Interviewer: The target is DNA polymerase subunit beta from Candidatus Desantisbacteria, possibly one domain of it: MKDISIIKNENILEIVLEVAKKLENIFKNRLKNVILYGSYARGNYNKESDIDVMALVDISNEELSKYYGIVVDAIFDLEIEHGIIISVIKKNYQDYNKYLNILPFYKNVYNEGINIYGRN

The starting nanobody, numbered sequentially along its chain, is: QVQLQESGGGLVQAGDSLRLSCAASGRTDSIKRAGWFRQAPGKEREFVAASHSGTFYADSVKGRFTISRNNAKNTVYLQMNSLKPEDTAVYYCVALVRRSGGTLSLKGYDGYWGQGTQVTVSS

Backbone model:
Amino acid sequence: MKDISIIKNENILEIVLEVAKKLENIFKNRLKNVILYGSYARGNYNKESDIDVMALVDISNEELSKYYGIVVDAIFDLEIEHGIIISVIKKNYQDYNKYLNILPFYKNVYNEGINIYGRN
Amino acid sequence: QVQLQESGGGLVQAGDSLRLSCAASGRTDSIKRAGWFRQAPGKEREFVAASHSGTFYADSVKGRFTISRNNAKNTVYLQMNSLKPEDTAVYYCVALVRRSGGTLSLKGYDGYWGQGTQVTVSS
Repeated sequence: MKDISIIKNENILEIVLEVAKKLENIFKNRLKNVILYGSYARGNYNKESDIDVMALVDISNEELSKYYGIVVDAIFDLEIEHGIIISVIKKNYQDYNKYLNILPFYKNVYNEGINIYGRN
Repeated sequence: QVQLQESGGGLVQAGDSLRLSCAASGRTDSIKRAGWFRQAPGKEREFVAASHSGTFYADSVKGRFTISRNNAKNTVYLQMNSLKPEDTAVYYCVALVRRSGGTLSLKGYDGYWGQGTQVTVSS
């Protein structure tokens, strides 16, 4: 997975760091990674493109469903401030690693993604 | 350039319903995302509901409030059922509106806040 140093646009870097900070405040030490993926990670975005983020969390997928509202709340302020759409997907850390070579979506996130937070 | 105007607030009794509306005026651009926040006297502004690829609600209003949109009218609604005295607040509409004219910046949208509408729920 690519390192955060590959992000050259200062505005994008600021936004993804703020997203990671919001997620860290919610999940604390259970937050394992924040991964930028999609068009912003590939570098082929336009002004209507979403910033796509995956959060890998040491919380079961069943329990993660309880966090949808609090994550939306935290992220919506950033969207209003920066005038951009931010889509956050939360996944169990162990499931991601277990199925990384099986599920095409996880494989694509790994191959094109930029690690914003946590161990690469 | 764009103004958000809330309407539908008022004084009601506990258990009553209200429907808030938030209309965009000025440019005729589409609302991409919308939401409602509220602020009670002496308290911080808090999230109520958001319309995104789905709908999201604060725990205190789940099952009682419903957010909806009419894109053709650039209008966002908040249906509030089973109102409680704790719901008393100024309710603010917020929206991300697509920019017209293709700016040079990364921003494809502008964020706007309404002026607020008072909802008072008496016991």

Designer: Every structure and outcome here comes from computational prediction, with no assay behind it.

Interviewer: Take K32→L, R33→S and A34→M in CDR1. K32 rests on target I85, R33 lies against target F76, E79 and I85 and forms a salt bridge with E79, and A34 grazes F76. Do these mutations reduce affinity?

Designer: Yes, predicted affinity decreases, so the starting design remains the incumbent. No reliable binding arrangement emerges. Serine cannot replace arginine's charge or reach, a plausible cause, though the other mutations may contribute.

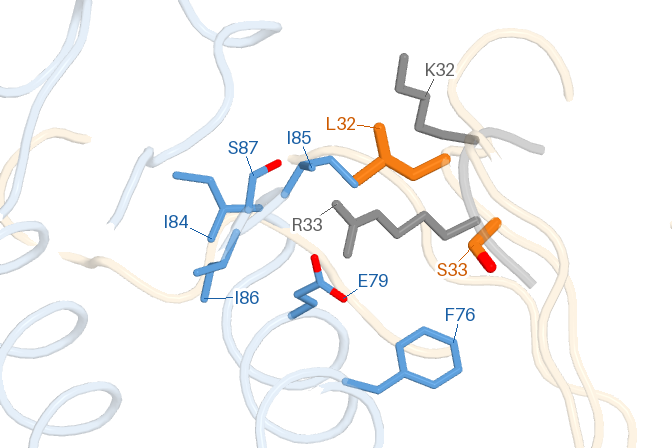
R33→S and K32→L overlaid on the earlier pose near target F76, E79 and I85, with old side chains gray, new ones orange and target residues blue. Throughout, dashed lines are the polar contacts of just the one model drawn; a bond that most other predictions lack is treated as absent in the text.

Interviewer: In CDR3, L104 has no steady contact, L106 brushes target N11, I12, Y45 and K47, and G111 grazes target I80. Do L104→Y, L106→P and G111→A impair binding?

Designer: No, predicted binding improves greatly, and this variant becomes the incumbent. P106 nestles against target I12, I15 and Y40, A111 meets I80, and Y104 only brushes K47. Binder F37 also gains target I80, while binder F47 and L96 gain F76. Proline and alanine restrict backbone motion and may settle the loop against these hydrophobic surfaces, but no single mutation can take the credit.

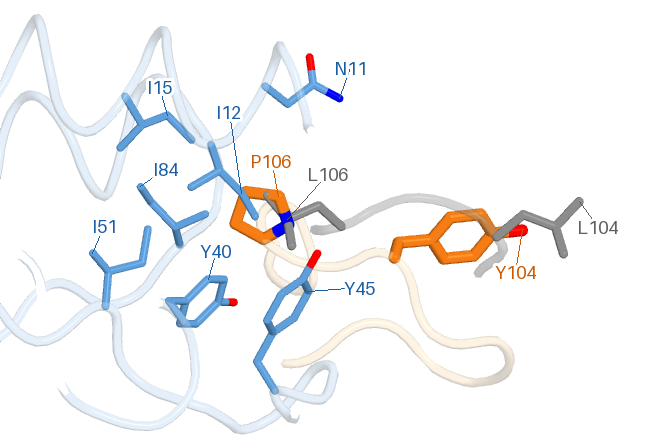
L106→P and L104→Y with target I12, I15, Y40 and Y45.

Interviewer: R33 holds its salt bridge, and in CDR3, S105 skims target Y40 and K47. Y109 makes a backbone hydrogen bond with target G83 and covers G83, I84 and I85. True or false: R33→S, S105→N and Y109→M would cost some binding.

Designer: True, much of the predicted binding is lost, and the complex has no dependable pose. Removing both the salt bridge and an aromatic ring probably weakens the hold around target E79 and I85.

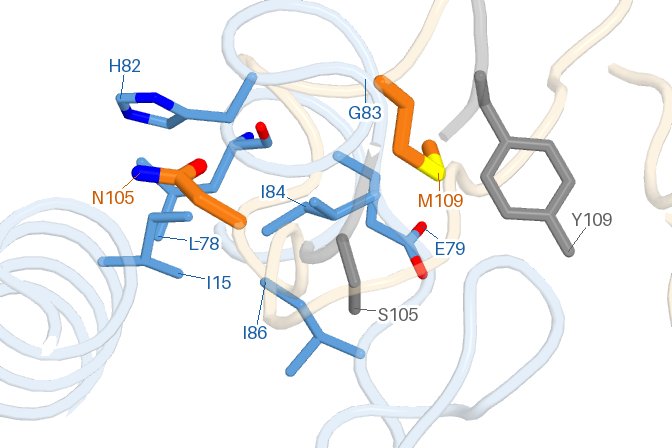
Y109→M and S105→N overlaid on the earlier pose near target G83 and I84.

Interviewer: Explain what R33→F does alone, replacing the arginine that contacts target F76, E79 and I85.

Designer: It severely impairs predicted binding, leaving the placement uncertain. Phenylalanine offers hydrophobic bulk but cannot pair with target E79. With the serine variants, that suggests this position needs a long, flexible, positively charged side chain.

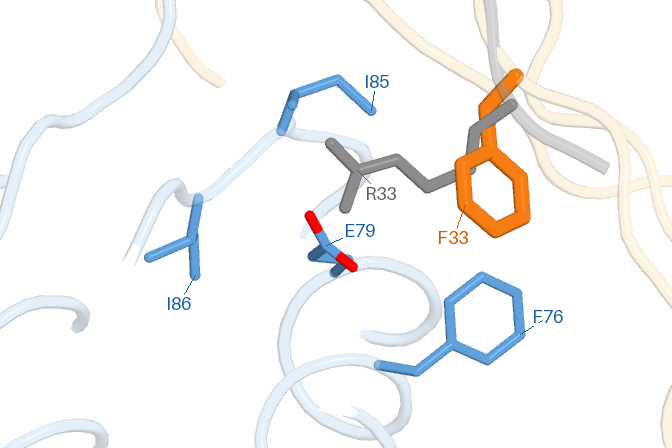
R33→F beside target F76, E79 and I85.

Interviewer: Consider R33→Y, T55→D and L96→S. Besides that arginine, this changes T55 in CDR2, which has no regular contact, and L96 in CDR3, which sits against target F76, E79, I80 and I85. Would this variant beat the incumbent?

Designer: Probably not; it is predicted to fall far short, with no convincing pose. Tyrosine does not supply arginine's charge, and serine removes leucine's hydrophobic surface. Either could be responsible, and the effect of D55 is unknown.

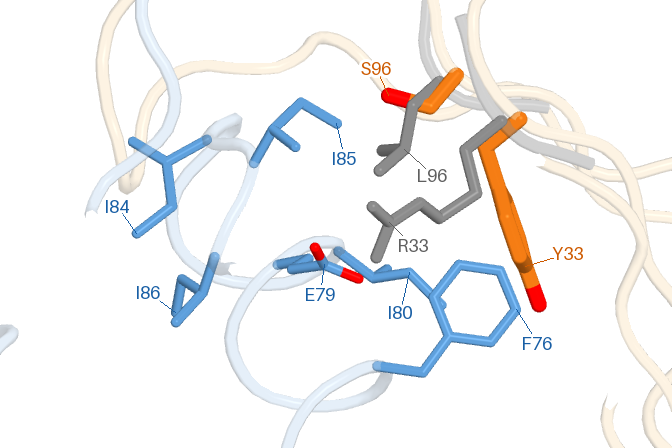
R33→Y and L96→S overlaid on the earlier pose near target F76, E79, I80 and I85.

Interviewer: Would I regret ordering L96→F, R99→K and S105→T? In CDR3, L96 spans those four target residues, R99 has no steady partner, and S105 skims target Y40 and K47.

Designer: Probably; predicted binding gets much worse. F96 keeps target F76 and E79 but loses I80 and I85, while K99 and T105 make no lasting contact. Binder F37 also loses target I80, and binder F47 and A50 lose F76. The rigid ring may fit poorly and disturb neighbouring packing, though it is not tested alone.

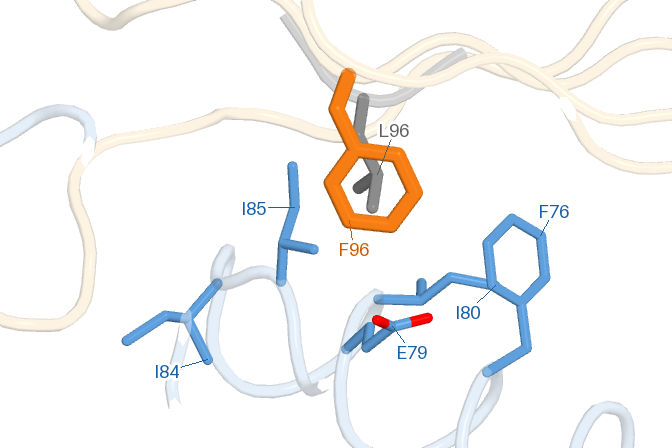
L96→F among target F76, E79, I80 and I85.

Interviewer: A50 in CDR2 rests on target F76, R99 is free of steady contacts, and Y109 lies along target G83 to I85. Do A50→M, R99→M and Y109→F reduce affinity?

Designer: Yes, predicted affinity drops sharply, and the binder finds no reliable placement. Methionine may crowd target F76 where alanine fits, but the lost charge at 99 and hydroxyl at 109 cannot be excluded.

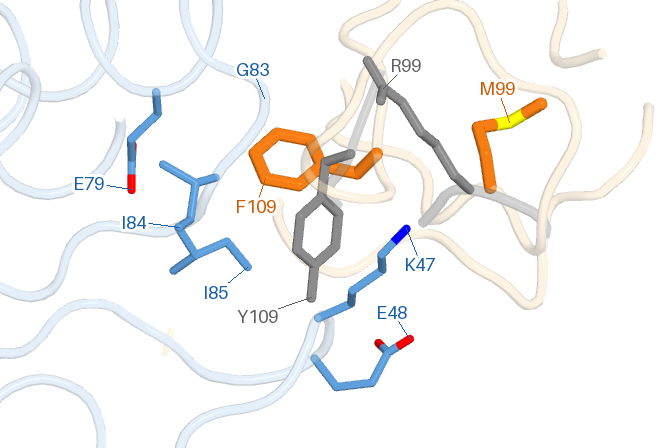
Y109→F and R99→M with target K47, E48, G83 and I85.

Interviewer: Within CDR3, P106 contacts target I12, I15 and Y40, Y109 covers target G83 to I85, and A111 touches target I80. Do P106→F, Y109→E and A111→G impair binding?

Designer: Yes, modelled binding is badly impaired, and the pose is unresolved. Glutamate would bring a charge to a hydrophobic patch, while losing proline and alanine could loosen the loop. Their shares cannot be separated.

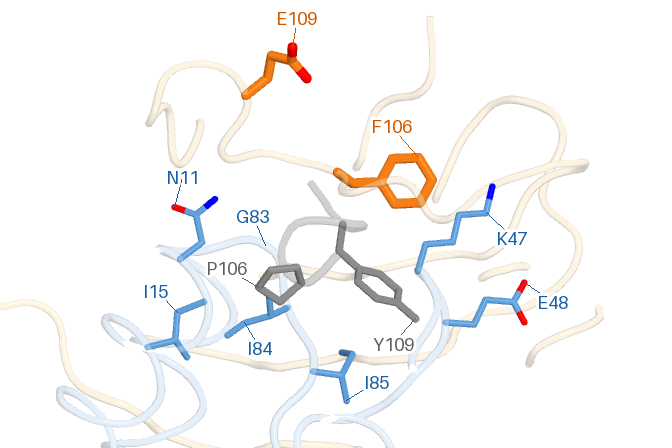
P106→F and Y109→E overlaid on the earlier pose near target I15, I84 and I85.

Interviewer: A34 in CDR1 only grazes target F76. True or false: A34→T would cost some binding.

Designer: False; it gains predicted binding and becomes the incumbent. T34 still just grazes target F76, but binder H52 now packs against that ring. Binder R98 is no longer close to the like charge of target K47, although A111 loses target I80. The benefit seems indirect, perhaps because the branched threonine adjusts neighbouring side chains.

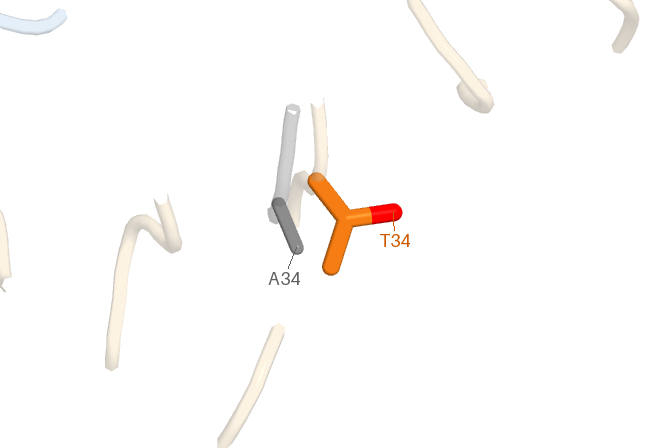
A34→T, with no target residue close enough to draw.

Interviewer: Explain what D29→E, F56→Y and A58→S do. F56 in CDR2 lies against target Y68 and V72, while D29 in CDR1 and A58 in CDR2 have no steady partners.

Designer: They enhance predicted binding, giving a new incumbent. Y56 keeps the same partners, and E29 and S58 still make no steady contact. Farther away, binder S105 settles on target Y45, and P106 on Y40 and I84. Tyrosine preserves the aromatic packing, but the local contacts do not explain the gain.

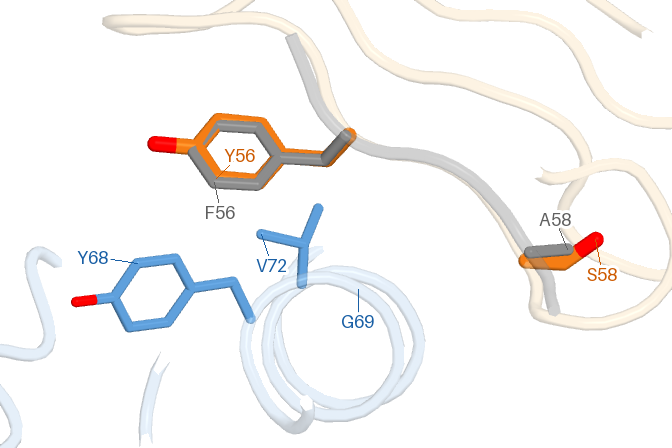
F56→Y and A58→S with target Y68, G69 and V72.

Interviewer: In CDR2, H52 touches target F76 and Y56 touches Y68 and V72. G102 in CDR3 brushes target K47. Would a variant with H52→F, Y56→F and G102→R beat the incumbent?

Designer: Probably not; it is expected to fall short. F52 adds target V72, F56 keeps its partners, and R102 has no steady contact. Binder T103 gains target K47, but S105 loses Y45, and P106 loses Y40 and I84. Arginine replacing a flexible glycine might reshape CDR3, or the tyrosine hydroxyl might matter.

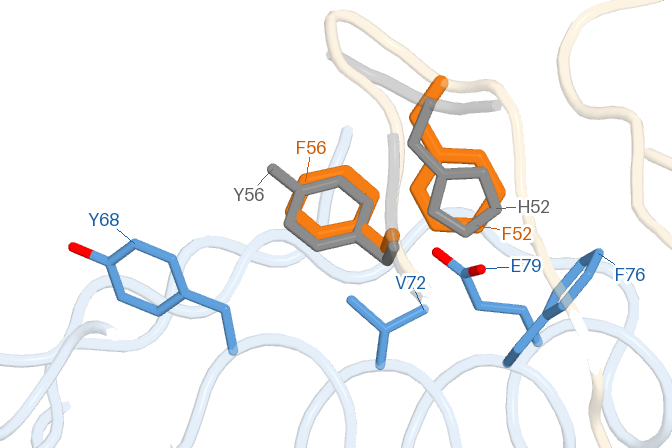
H52→F and Y56→F with target Y68, V72 and F76.

Interviewer: Would I regret ordering A50→T, R98→N and G101→H? A50 rests on target F76. In CDR3, R98 forms a salt bridge with target E48, and G101 brushes target K47.

Designer: Probably; predicted binding gets far worse, with no trustworthy pose. Asparagine cannot keep the salt bridge, and threonine, like methionine, may be too large at 50. Neither explanation is isolated here.

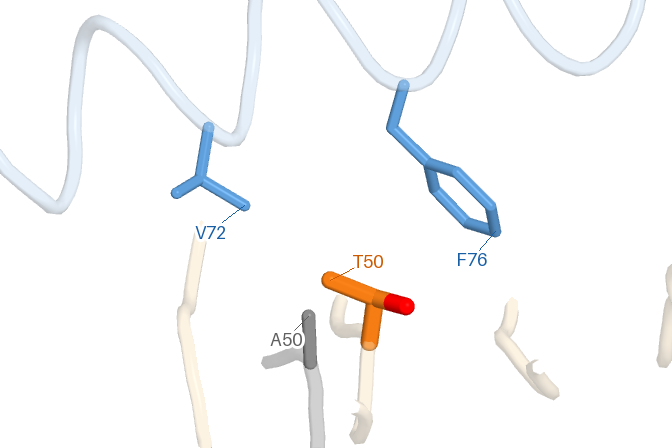
A50→T beside target V72 and F76.

Interviewer: G108 in CDR3 makes a backbone hydrogen bond with target G83. Does G108→A reduce affinity?

Designer: No, predicted affinity seems steady, and the incumbent stays. A108 keeps the bond, which needs no particular side chain, so a methyl group appears tolerable. Binder S105 loses target Y45 and P106 loses Y40 without evident cost.

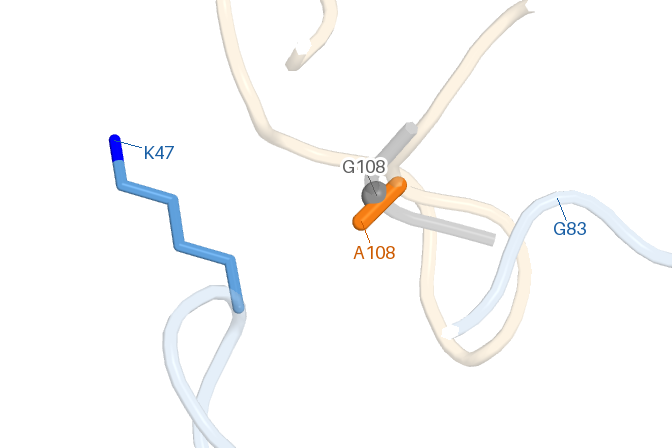
G108→A near target K47 and G83.

Interviewer: At the tip of CDR3, R99 and G101 brush target K47, and S100 has no regular contact. Do R99→Y, S100→T and G101→D impair binding?

Designer: Yes, predicted binding is heavily impaired, and no clear pose emerges. Such light contacts do not explain that. The loop may depend on glycine's flexibility, or dislike becoming more negative near target E48.

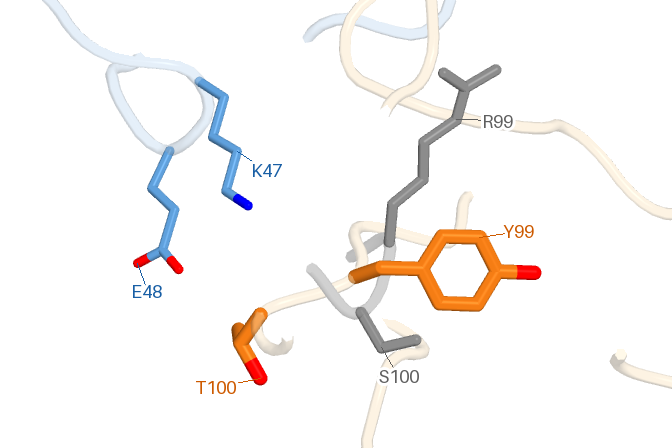
R99→Y and S100→T near target K47 and E48.

Interviewer: Y104 in CDR3 just skims target K47. True or false: Y104→R would cost some binding.

Designer: False; predicted binding is retained at about the same level, so the incumbent stands. R104 has no steady partner, suggesting a tolerant position. Binder S105 and P106 lose their packing on target Y45, Y40 and I84, so those particular contacts seem dispensable.

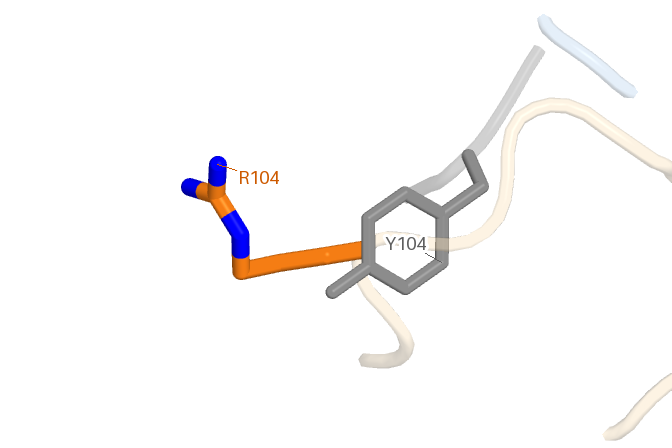
Y104→R, with the old binder overlaid on the new pose and no target residue close enough to draw.

Interviewer: Explain what T34→D, S105→H and Y109→F do. T34 grazes target F76, S105 rests on target Y45, and Y109 bonds to target G83 while covering G83 to I85.

Designer: They greatly impair predicted binding. F109 keeps the backbone bond and packing, but D34 and H105 have no steady contacts. Binder P106 loses target Y40, while R33 gains packing on E79. Aspartate may be unwelcome near the hydrophobic centre, though every variant changing S105 or Y109 also fares poorly, so the cause is uncertain.

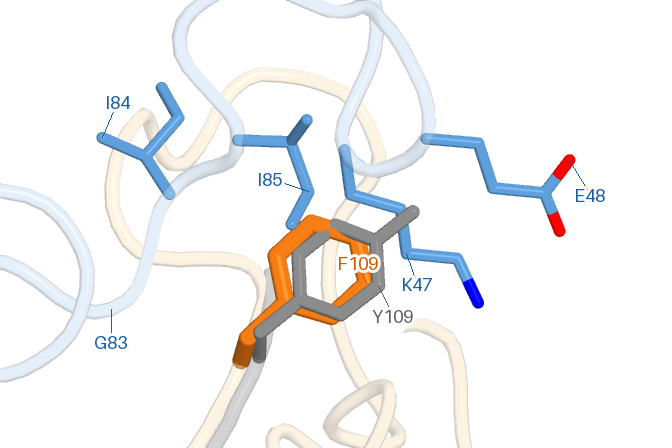
Y109→F with target G83, I84 and I85.

Interviewer: L96 sits against target F76, E79, I80 and I85. With L96→S alone, would the variant beat the incumbent?

Designer: Probably not; predicted binding falls far short, with no reliable pose. Small, polar serine presumably leaves a gap in the hydrophobic centre. Together with the phenylalanine variant, this suggests leucine's size and shape both matter.

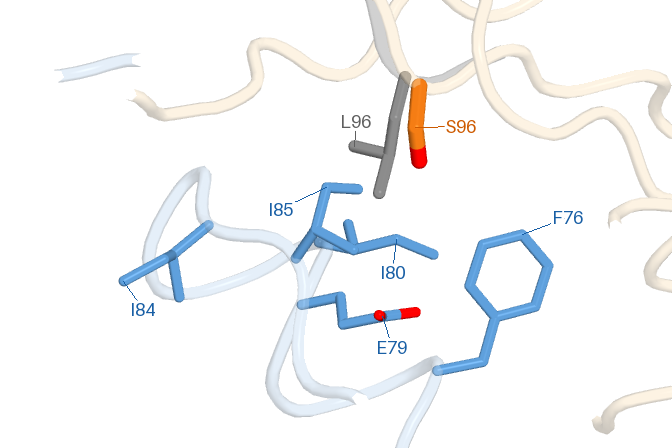
L96→S overlaid on the earlier pose near target F76, I80 and I85.

Interviewer: Which design comes out best?

Designer: The one carrying D29→E, A34→T, F56→Y, A58→S, L104→Y, L106→P and G111→A. It has a confidently modelled interface and is predicted to bind far better than the start: QVQLQESGGGLVQAGDSLRLSCAASGRTESIKRTGWFRQAPGKEREFVAASHSGTYYSDSVKGRFTISRNNAKNTVYLQMNSLKPEDTAVYYCVALVRRSGGTYSPKGYDAYWGQGTQVTVSS

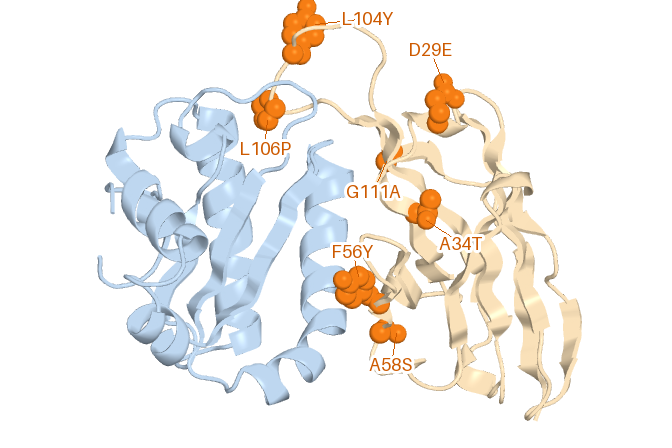
The final complex, with the target pale blue, the binder pale orange and side chains that differ from the start as orange spheres.

Interviewer: What does this target want from a binder?

Designer: The predictions favor close hydrophobic packing around target F76, I80 and I85, supplied by binder L96, V94, F37, F47 and W113, with H52 and a small A50 against F76. They favor arginine at binder 33, paired with target E79. Single mutations give the firmest support to R33 and L96.

Around that centre, the favored design has R98 paired with target E48, an aromatic residue at 56 against Y68 and V72, and the backbone of 108 and 109 bonded to G83, with Y109 covering I84 and I85. Threonine at 34 helps, as does the combination containing P106 and A111, while 104 accepts arginine and 108 accepts alanine.

The predictions argue against removing the charge at 33 or shrinking L96 to serine. Less certainly, since these come in combinations, they discourage bulk at 50 or 96, acidic residues at 34 or 109, and replacing R98, R99, S105 or the glycines at 101 and 102.